Engineer: How does a nanobody grip a surface where hydrophobic side chains lie right beside charged ones? It has to cover the first kind without leaving the second stripped of water and unpaired. That is the problem on this largely helical site of a DUF2442 domain-containing protein from Bacteroidota.

The target sequence is: MSTSANKQFDAIDNIIFKEGLRIKAVDIHPELDLITIYLNTKAVLSQNISSYALLRGVEKPQLLQYELIGGGIGIHWPLLDEDLSLKGFLQDELRRVVKSDKAPIAA

The starting nanobody is: EVQLVESGGGLVQPGGSLTLSCAASGFTFTRAIMAWYRQAPGKKRELVAFIANDGAADYMDSVKGRFTISRDNAKNSVYLQMNSLRAEDTAVYYCAALSLSTMEWSWGQGTLVTVSS

Here is the predicted structure of the unmutated complex.
């Protein structure tokens, strides 16, 4: 579970800092429980807002007041004094892996 | 079209070793995170290890010190050396690629590893 511990999955740091993967834009839709990041490769990652304890139950006006930090290595919410990192999004994706617990039984 | 083809699975006794291989084609290998996942009967598929394009790797705690992931970018191949195998390592092992360009996953068909006395 990703909670801002930067030591887990250190191999991801190379992808971000050596290869230059960055967040270019963010969409936050509290009504849909969705946070979506748009990468500089034009790829998209989405997560449920409720999956992040630091954002759960936060009022919509506060959630919409964010800024990109470090040229796109993270998202900062000044009113919450909280961050989510691109590394964290990638860690979550690697652990989630298969969208469905109903993946076919291996043949 | 993306293809990932695993090989090297089989039956092995506890304490034994196996090397899994995965040959990749149809995508830019150096722009992908390569990974091994496994799925034991009745369980969810889980991450075992992954390796970035420059060779930096990370592992589940349960396999650290016993398993080694490696990649050969010239051969478009990824490997999993499994040592000190235990019964709980029995699973179908899947080669996987996460494209850094699209954030889409590609999967092999899996290779069965059975650790049994």
């Amino acid at each position: 579970m990703s909670t801002s511990a930067n030591k887990q999955f250190d191999a991801i740091d190379n992808i971000i800092f050596k290869e230059g993967l960055r967040i270019k834009a963010v969409d936050i839709h509290p009504e849909l429980d969705l946070i979506t990041i748009y990468l500089n490769t034009k790829a998209v990652l989405s997560q449920n807002i409720s999956s992040y304890a630091l954002l759960r139950g936060v009022e919509k006006p506060q959630l919409l007041q964010y800024e990109l930090i470090g040229g796109g290595i993270g998202i900062h919410w000044p009113l919450l004094d909280e961050d989510l990192s691109l590394k964290g999004f990638l860690q979550d994706e690697l652990r989630r892996v298969v969208k469905s617990d109903k993946a076919p039984i291996a043949a | 079209e993306v293809q990932l083809v695993e090989s090297g699975g089989g039956l092995v006794q506890p304490g034994g070793s196996l090397t899994l291989s995965c040959a990749a084609s149809g995508f830019t290998f150096t722009r992908a995170i390569m990974a091994w996942y496994r799925q034991a009967p009745g369980k969810k598929r889980e991450l075992v290890a992954f390796i970035a394009n420059d060779g930096a790797a990370d592992y589940m705690d349960s396999v650290k010190g016993r398993f080694t992931i490696s990649r050969d970018n010239a051969k478009n191949s990824v490997y999993l050396q499994m040592n000190s195998l235990r019964a709980e390592d029995t699973a179908v092992y899947y080669c996987a690629a996460l494209s850094l360009s699209t954030m889409e996953w590609s999967w092999g068909q899996g290779t069965l590893v059975t650790v049994s006395s």

Analyst: Every structure here is generated by a model, and the effects on binding are predicted from those interfaces rather than measured. Each mutant is compared with the baseline, the best design so far.

Engineer: What does L100Y/T102Q do, in the binder's CDR3 loop?

Analyst: Predicted affinity decreases sharply. Binder L100 rests against target I15 and hydrogen-bonds through its backbone to target T41, while T102 only grazes target A43. The mutant has no reliable placement on the target. Tyrosine may be too bulky here, but either swap could be responsible.

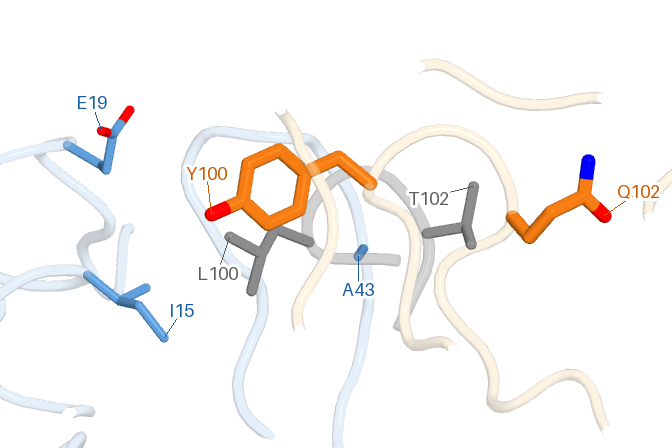
L100Y/T102Q overlaid on the baseline pose near target I15, E19 and A43, with old side chains gray, new ones orange and target residues blue. Throughout, dashed lines are the polar contacts of just the one model drawn; some don't hold up in repeat predictions, and the text doesn't count them.

Engineer: How about R31K/F50H, in CDR1 and CDR2?

Analyst: The pair is predicted to be damaging. Binder R31 forms a salt bridge with target E19, and F50 covers target A11, I12 and L94. Lysine keeps the charge with less reach, while histidine brings polarity to a hydrophobic patch. Either might hurt, and the new contacts are uncertain.

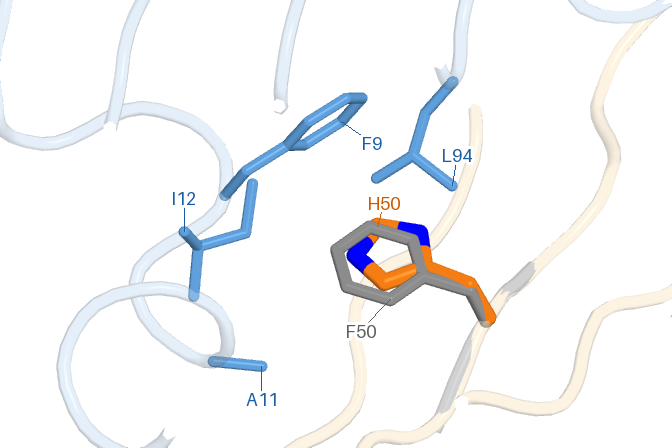
F50H overlaid on the baseline pose, near target F9, A11, I12 and L94.

Engineer: And F50H/N53E, both in CDR2?

Analyst: Predicted affinity decreases greatly, and no dependable pose emerges. Besides changing the ring at 50, this replaces binder N53, which hydrogen-bonds to target E19. A glutamate there would plausibly repel that acid.

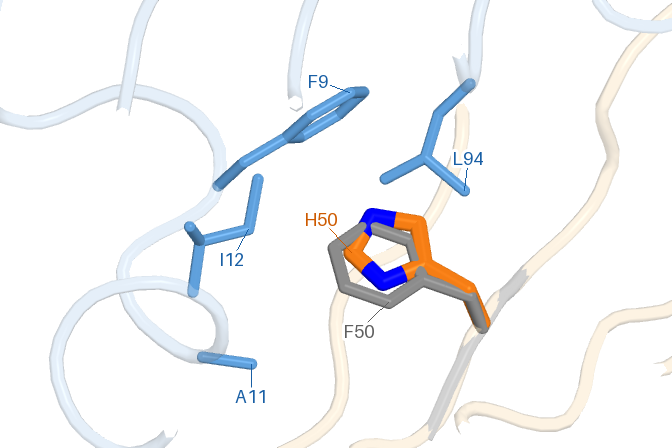
F50H from this pair, superimposed on the baseline pose beside target F9, A11, I12 and L94.

Engineer: What about W105N alone, in CDR3?

Analyst: It is predicted to be severely damaging. The tryptophan hydrogen-bonds to target E93 and lies against target L94 and V97. The mutant's position is unclear, but a small polar asparagine probably cannot cover that hydrophobic surface.

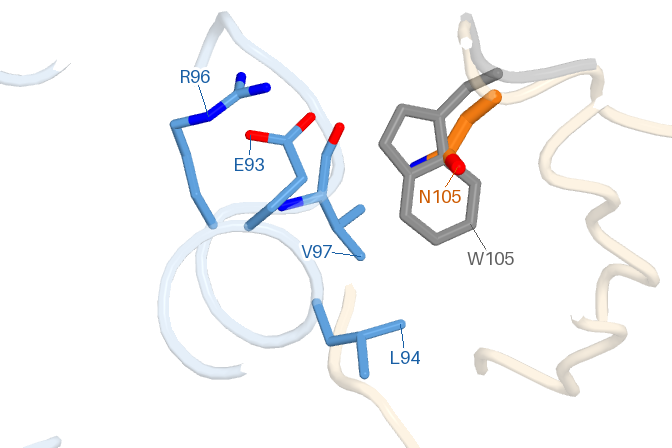
W105N overlaid on the baseline pose, near target E93, L94, R96 and V97.

Engineer: How does F50L/S101M fare?

Analyst: Predicted affinity decreases. Leucine keeps position 50 hydrophobic but lacks the flat ring that spans target A11, I12 and L94. Binder S101, in CDR3, only brushes target T41 and A43. Losing the ring is a plausible cause, though the swaps aren't separated and the pose is unresolved.

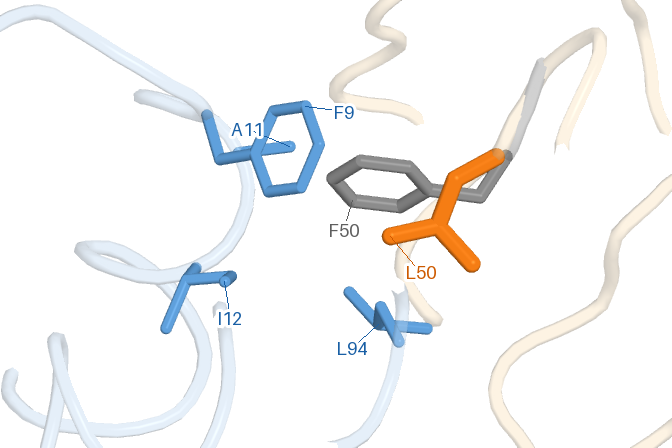
F50L superimposed on the baseline pose, beside target F9, A11, I12 and L94.

Engineer: What happens with A52F/M103L, in CDR2 and CDR3?

Analyst: This mutant is predicted to be damaging. Binder A52 sits against target A11 and I15, while M103 nestles among target L39, A43, L45 and L90. Phenylalanine may crowd the first spot, or branched leucine may fit the second less well than flexible methionine. There is no trustworthy pose to decide between them.

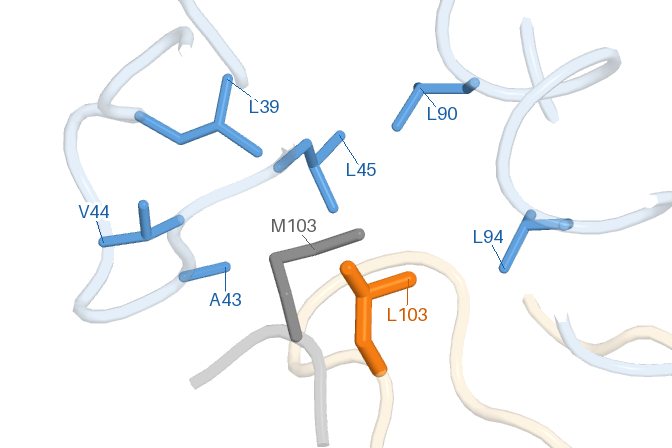
M103L with target L39, A43, V44, L45, L90 and L94.

Engineer: And I33V/S101D, in CDR1 and CDR3?

Analyst: Predicted affinity increases, so this becomes the baseline. Valine meets target I15 as isoleucine does, and aspartate, like serine, only skims target T41 and A43. The contacts don't explain the gain, and neither swap can take the credit alone.

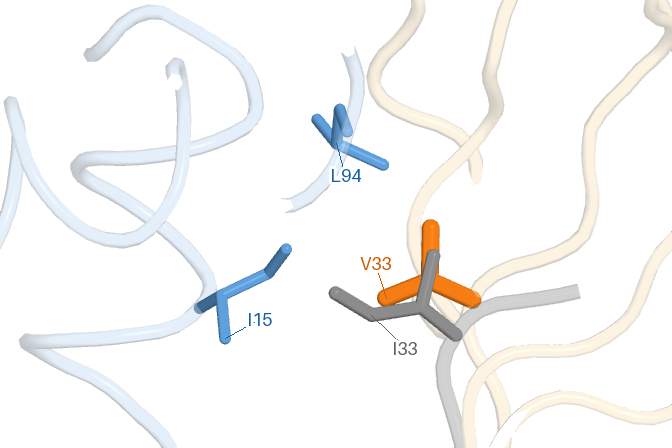
I33V with target I15 and L94.

Engineer: What does N53D/T102P do?

Analyst: It brings a large decrease in predicted affinity, with no clear pose. Aspartate puts a negative charge where asparagine hydrogen-bonds to target E19. Binder T102 hardly reaches target A43, but proline restricts the backbone and could reshape CDR3.

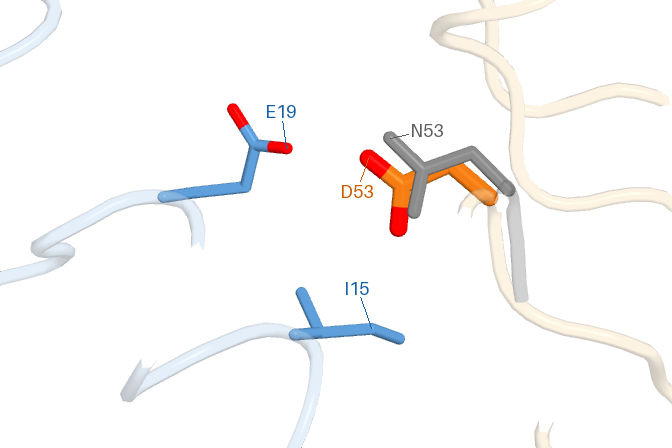
N53D overlaid on the baseline pose, near target I15 and E19.

Engineer: How about F50V/L100V?

Analyst: Those swaps are predicted to be damaging together. In this baseline, binder L100 leans on target E19, and F50 still covers target A11, I12 and L94. The shorter valines may fall short of those partners, although their placement is uncertain.

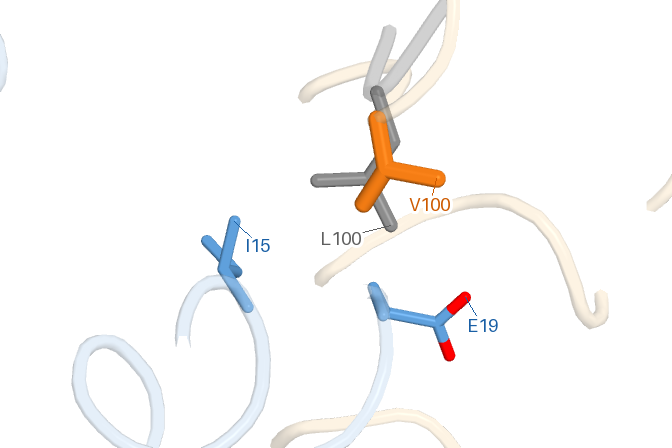
L100V with target I15 and E19.

Engineer: What about A52L/L98V?

Analyst: Predicted affinity decreases steeply. Binder A52 contacts target I15, while L98, in CDR3, lightly touches target E93 and L94. The mutant cannot be placed reliably. Leucine may overfill position 52, but a cost from shortening residue 98 is also possible.

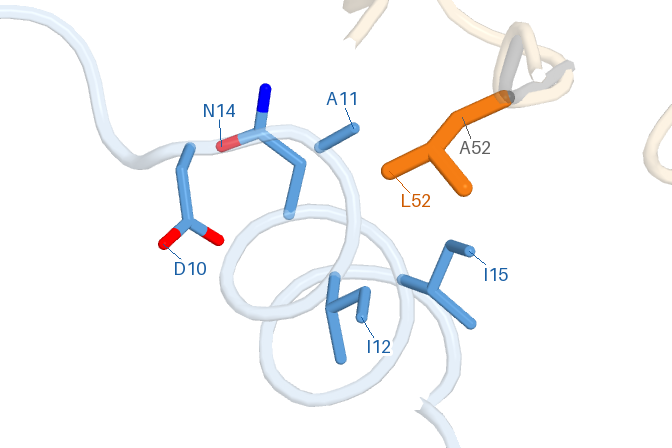
A52L overlaid on the baseline pose, near target D10, A11, I12, N14 and I15.

Engineer: And F50W by itself?

Analyst: It is predicted to be highly damaging. Phenylalanine fits against target A11, I12 and L94, whereas tryptophan yields no convincing pose. Since this swap stands alone, it suggests that being aromatic isn't enough and that the ring's size and shape matter.

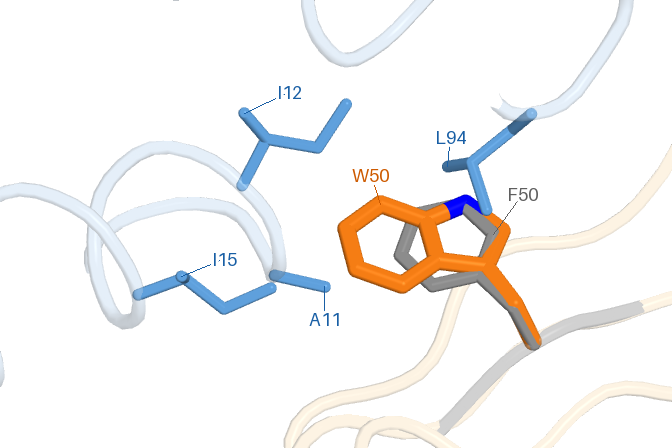
F50W superimposed on the baseline pose, beside target A11, I12, I15 and L94.

Engineer: How does A52D/L100F fare?

Analyst: Predicted affinity decreases sharply. Aspartate would put a charge against hydrophobic target I15, where alanine sits, and phenylalanine adds bulk where leucine meets target E19. Both are plausible costs, but the new contacts are unresolved.

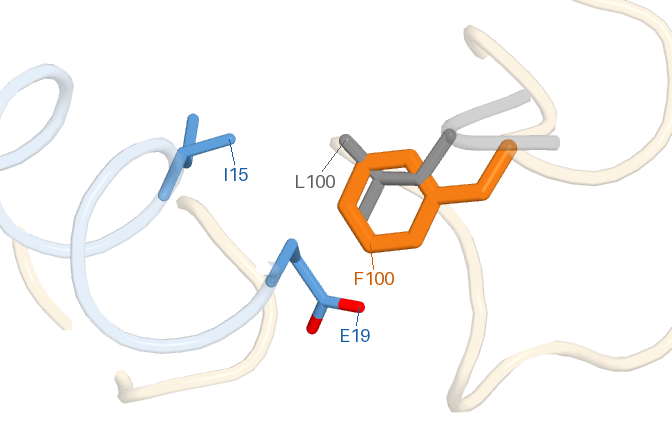
L100F overlaid on the baseline pose, near target I15 and E19.

Engineer: What about A52V alone?

Analyst: It is predicted to be advantageous and joins the baseline. Alanine here reaches only target I15, while valine touches target A11 as well. Its extra methyl groups probably fill a small hydrophobic gap along the helix.

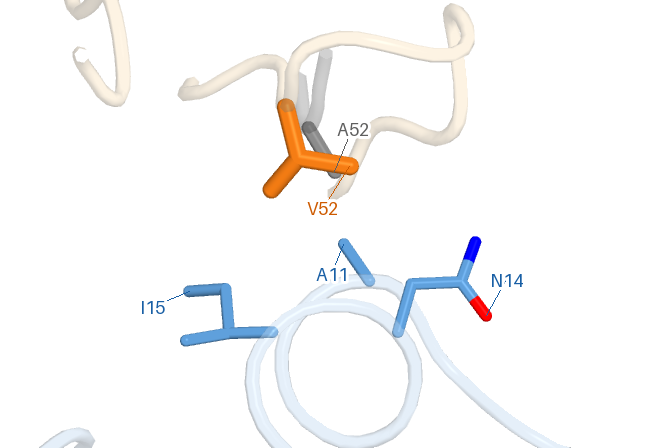
A52V with target A11, N14 and I15.

Engineer: What happens with V52I/N53Y?

Analyst: Predicted affinity decreases greatly. Isoleucine keeps valine's contacts with target A11 and I15 and adds target N14. Tyrosine presses on target E19, which N53 only grazes in this baseline. The added contacts don't explain the loss, though crowding or shielding the acid from water might.

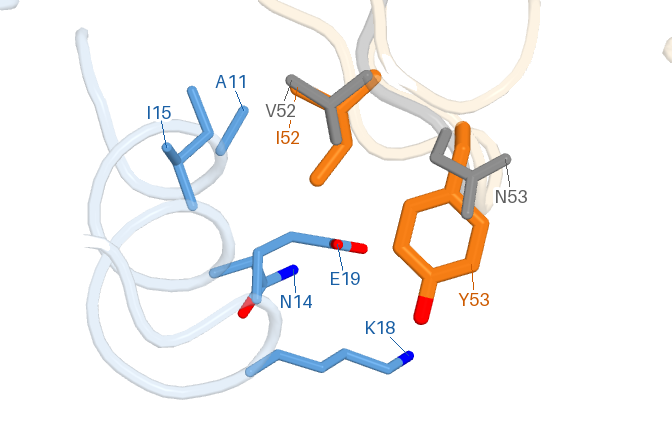
V52I/N53Y with target A11, N14, I15, K18 and E19.

Engineer: And A56M/W105F, in CDR2 and CDR3?

Analyst: Predicted affinity increases, and both swaps carry forward. Where alanine touches only target A11, methionine stretches across target F9, D10, A11 and N14. Phenylalanine stays against target E93 and L94, but gives up tryptophan's hydrogen bond to E93 and its contact with V97. Elsewhere, binder V52 now meets target N14, and binder L98 settles against target L94. The broader packing may outweigh the losses, though neither swap is isolated.

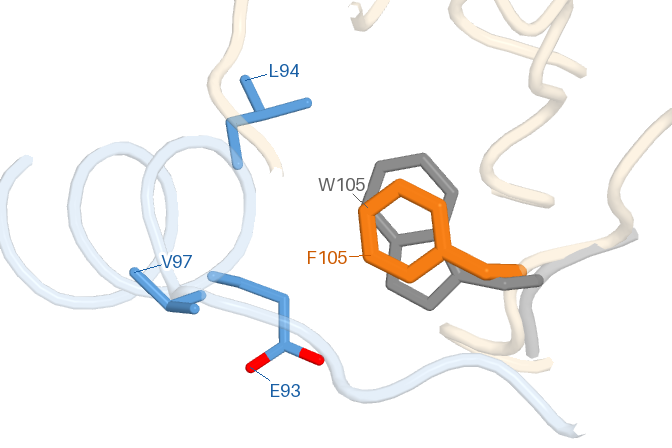
W105F with target E93, L94 and V97.

Engineer: What does V52Y/L100N do?

Analyst: It is predicted to be severely damaging. Binder V52 fits against target A11, N14 and I15, where tyrosine is probably too large. Binder L100 spans target I15 and E19, and asparagine offers less hydrophobic surface there. No reliable pose shows which matters more.

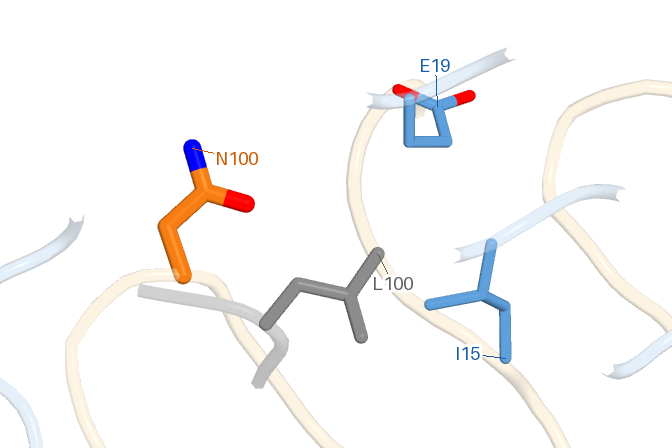
L100N overlaid on the baseline pose, near target I15 and E19.

Engineer: How about R31N?

Analyst: Predicted affinity decreases. The salt bridge to target E19 disappears, and the short, neutral asparagine finds no lasting partner. Binder D101 gains a backbone hydrogen bond to target T41, which apparently doesn't compensate.

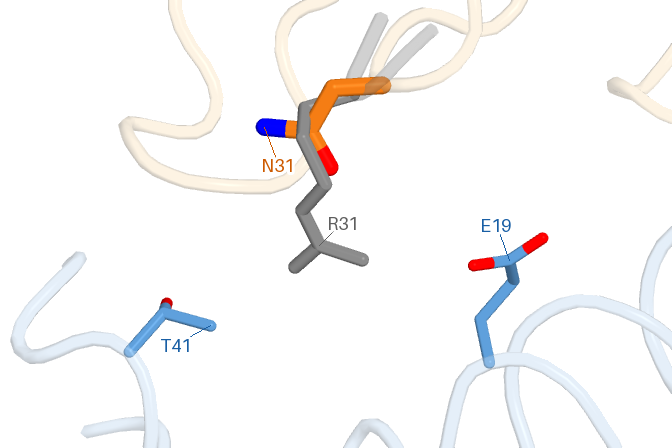
R31N with target E19 and T41.

Engineer: And R31P?

Analyst: That swap is also predicted to be damaging. Proline loses the bridge to target E19 and makes no stable contact of its own. The backbones of binder D101 and target A43 gain a hydrogen bond, but binder L98 loses its packing with target L94, as does F105 with target E93. The missing salt bridge is the likely cost shared with R31N.

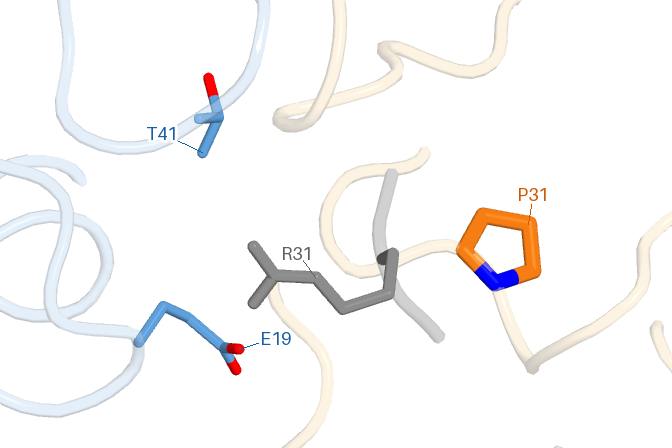
R31P with target E19 and T41.

Engineer: Which design comes out best overall?

Analyst: The one carrying I33V/A52V/A56M/S101D/W105F, whose predicted affinity is far higher than that of the start.

Its sequence is: EVQLVESGGGLVQPGGSLTLSCAASGFTFTRAVMAWYRQAPGKKRELVAFIVNDGMADYMDSVKGRFTISRDNAKNSVYLQMNSLRAEDTAVYYCAALSLDTMEFSWGQGTLVTVSS

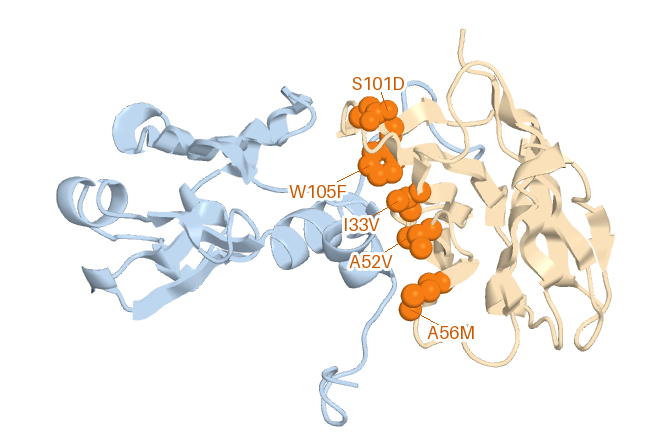
The whole final complex, with the target pale blue, the binder pale orange and side chains that differ from the start as orange spheres.

Engineer: So what does this target want from a binder?

Analyst: The predictions favor a closely fitted hydrophobic center. That means phenylalanine at binder position 50 over target A11, I12 and L94, and valine at 52 against target A11, N14 and I15. Binder V33 and L100 also meet target I15, while M103 covers target L39, A43 and L45. A long methionine at 56 and an aromatic phenylalanine at 105 are favored as a pair.

Around that center, the predictions favor matched polar partners, most clearly arginine at 31 for target E19. Binder D54 pairs with target K18 and N14, and framework Y37 hydrogen-bonds to the backbone of target L94, though no swap tests either.

The single swaps argue against tryptophan at 50, a small polar residue at 105 and losing the salt bridge at 31. With less certainty, the paired swaps argue against other replacements for F50 or L100, acids or tyrosine at 53, and anything charged or larger than valine at 52.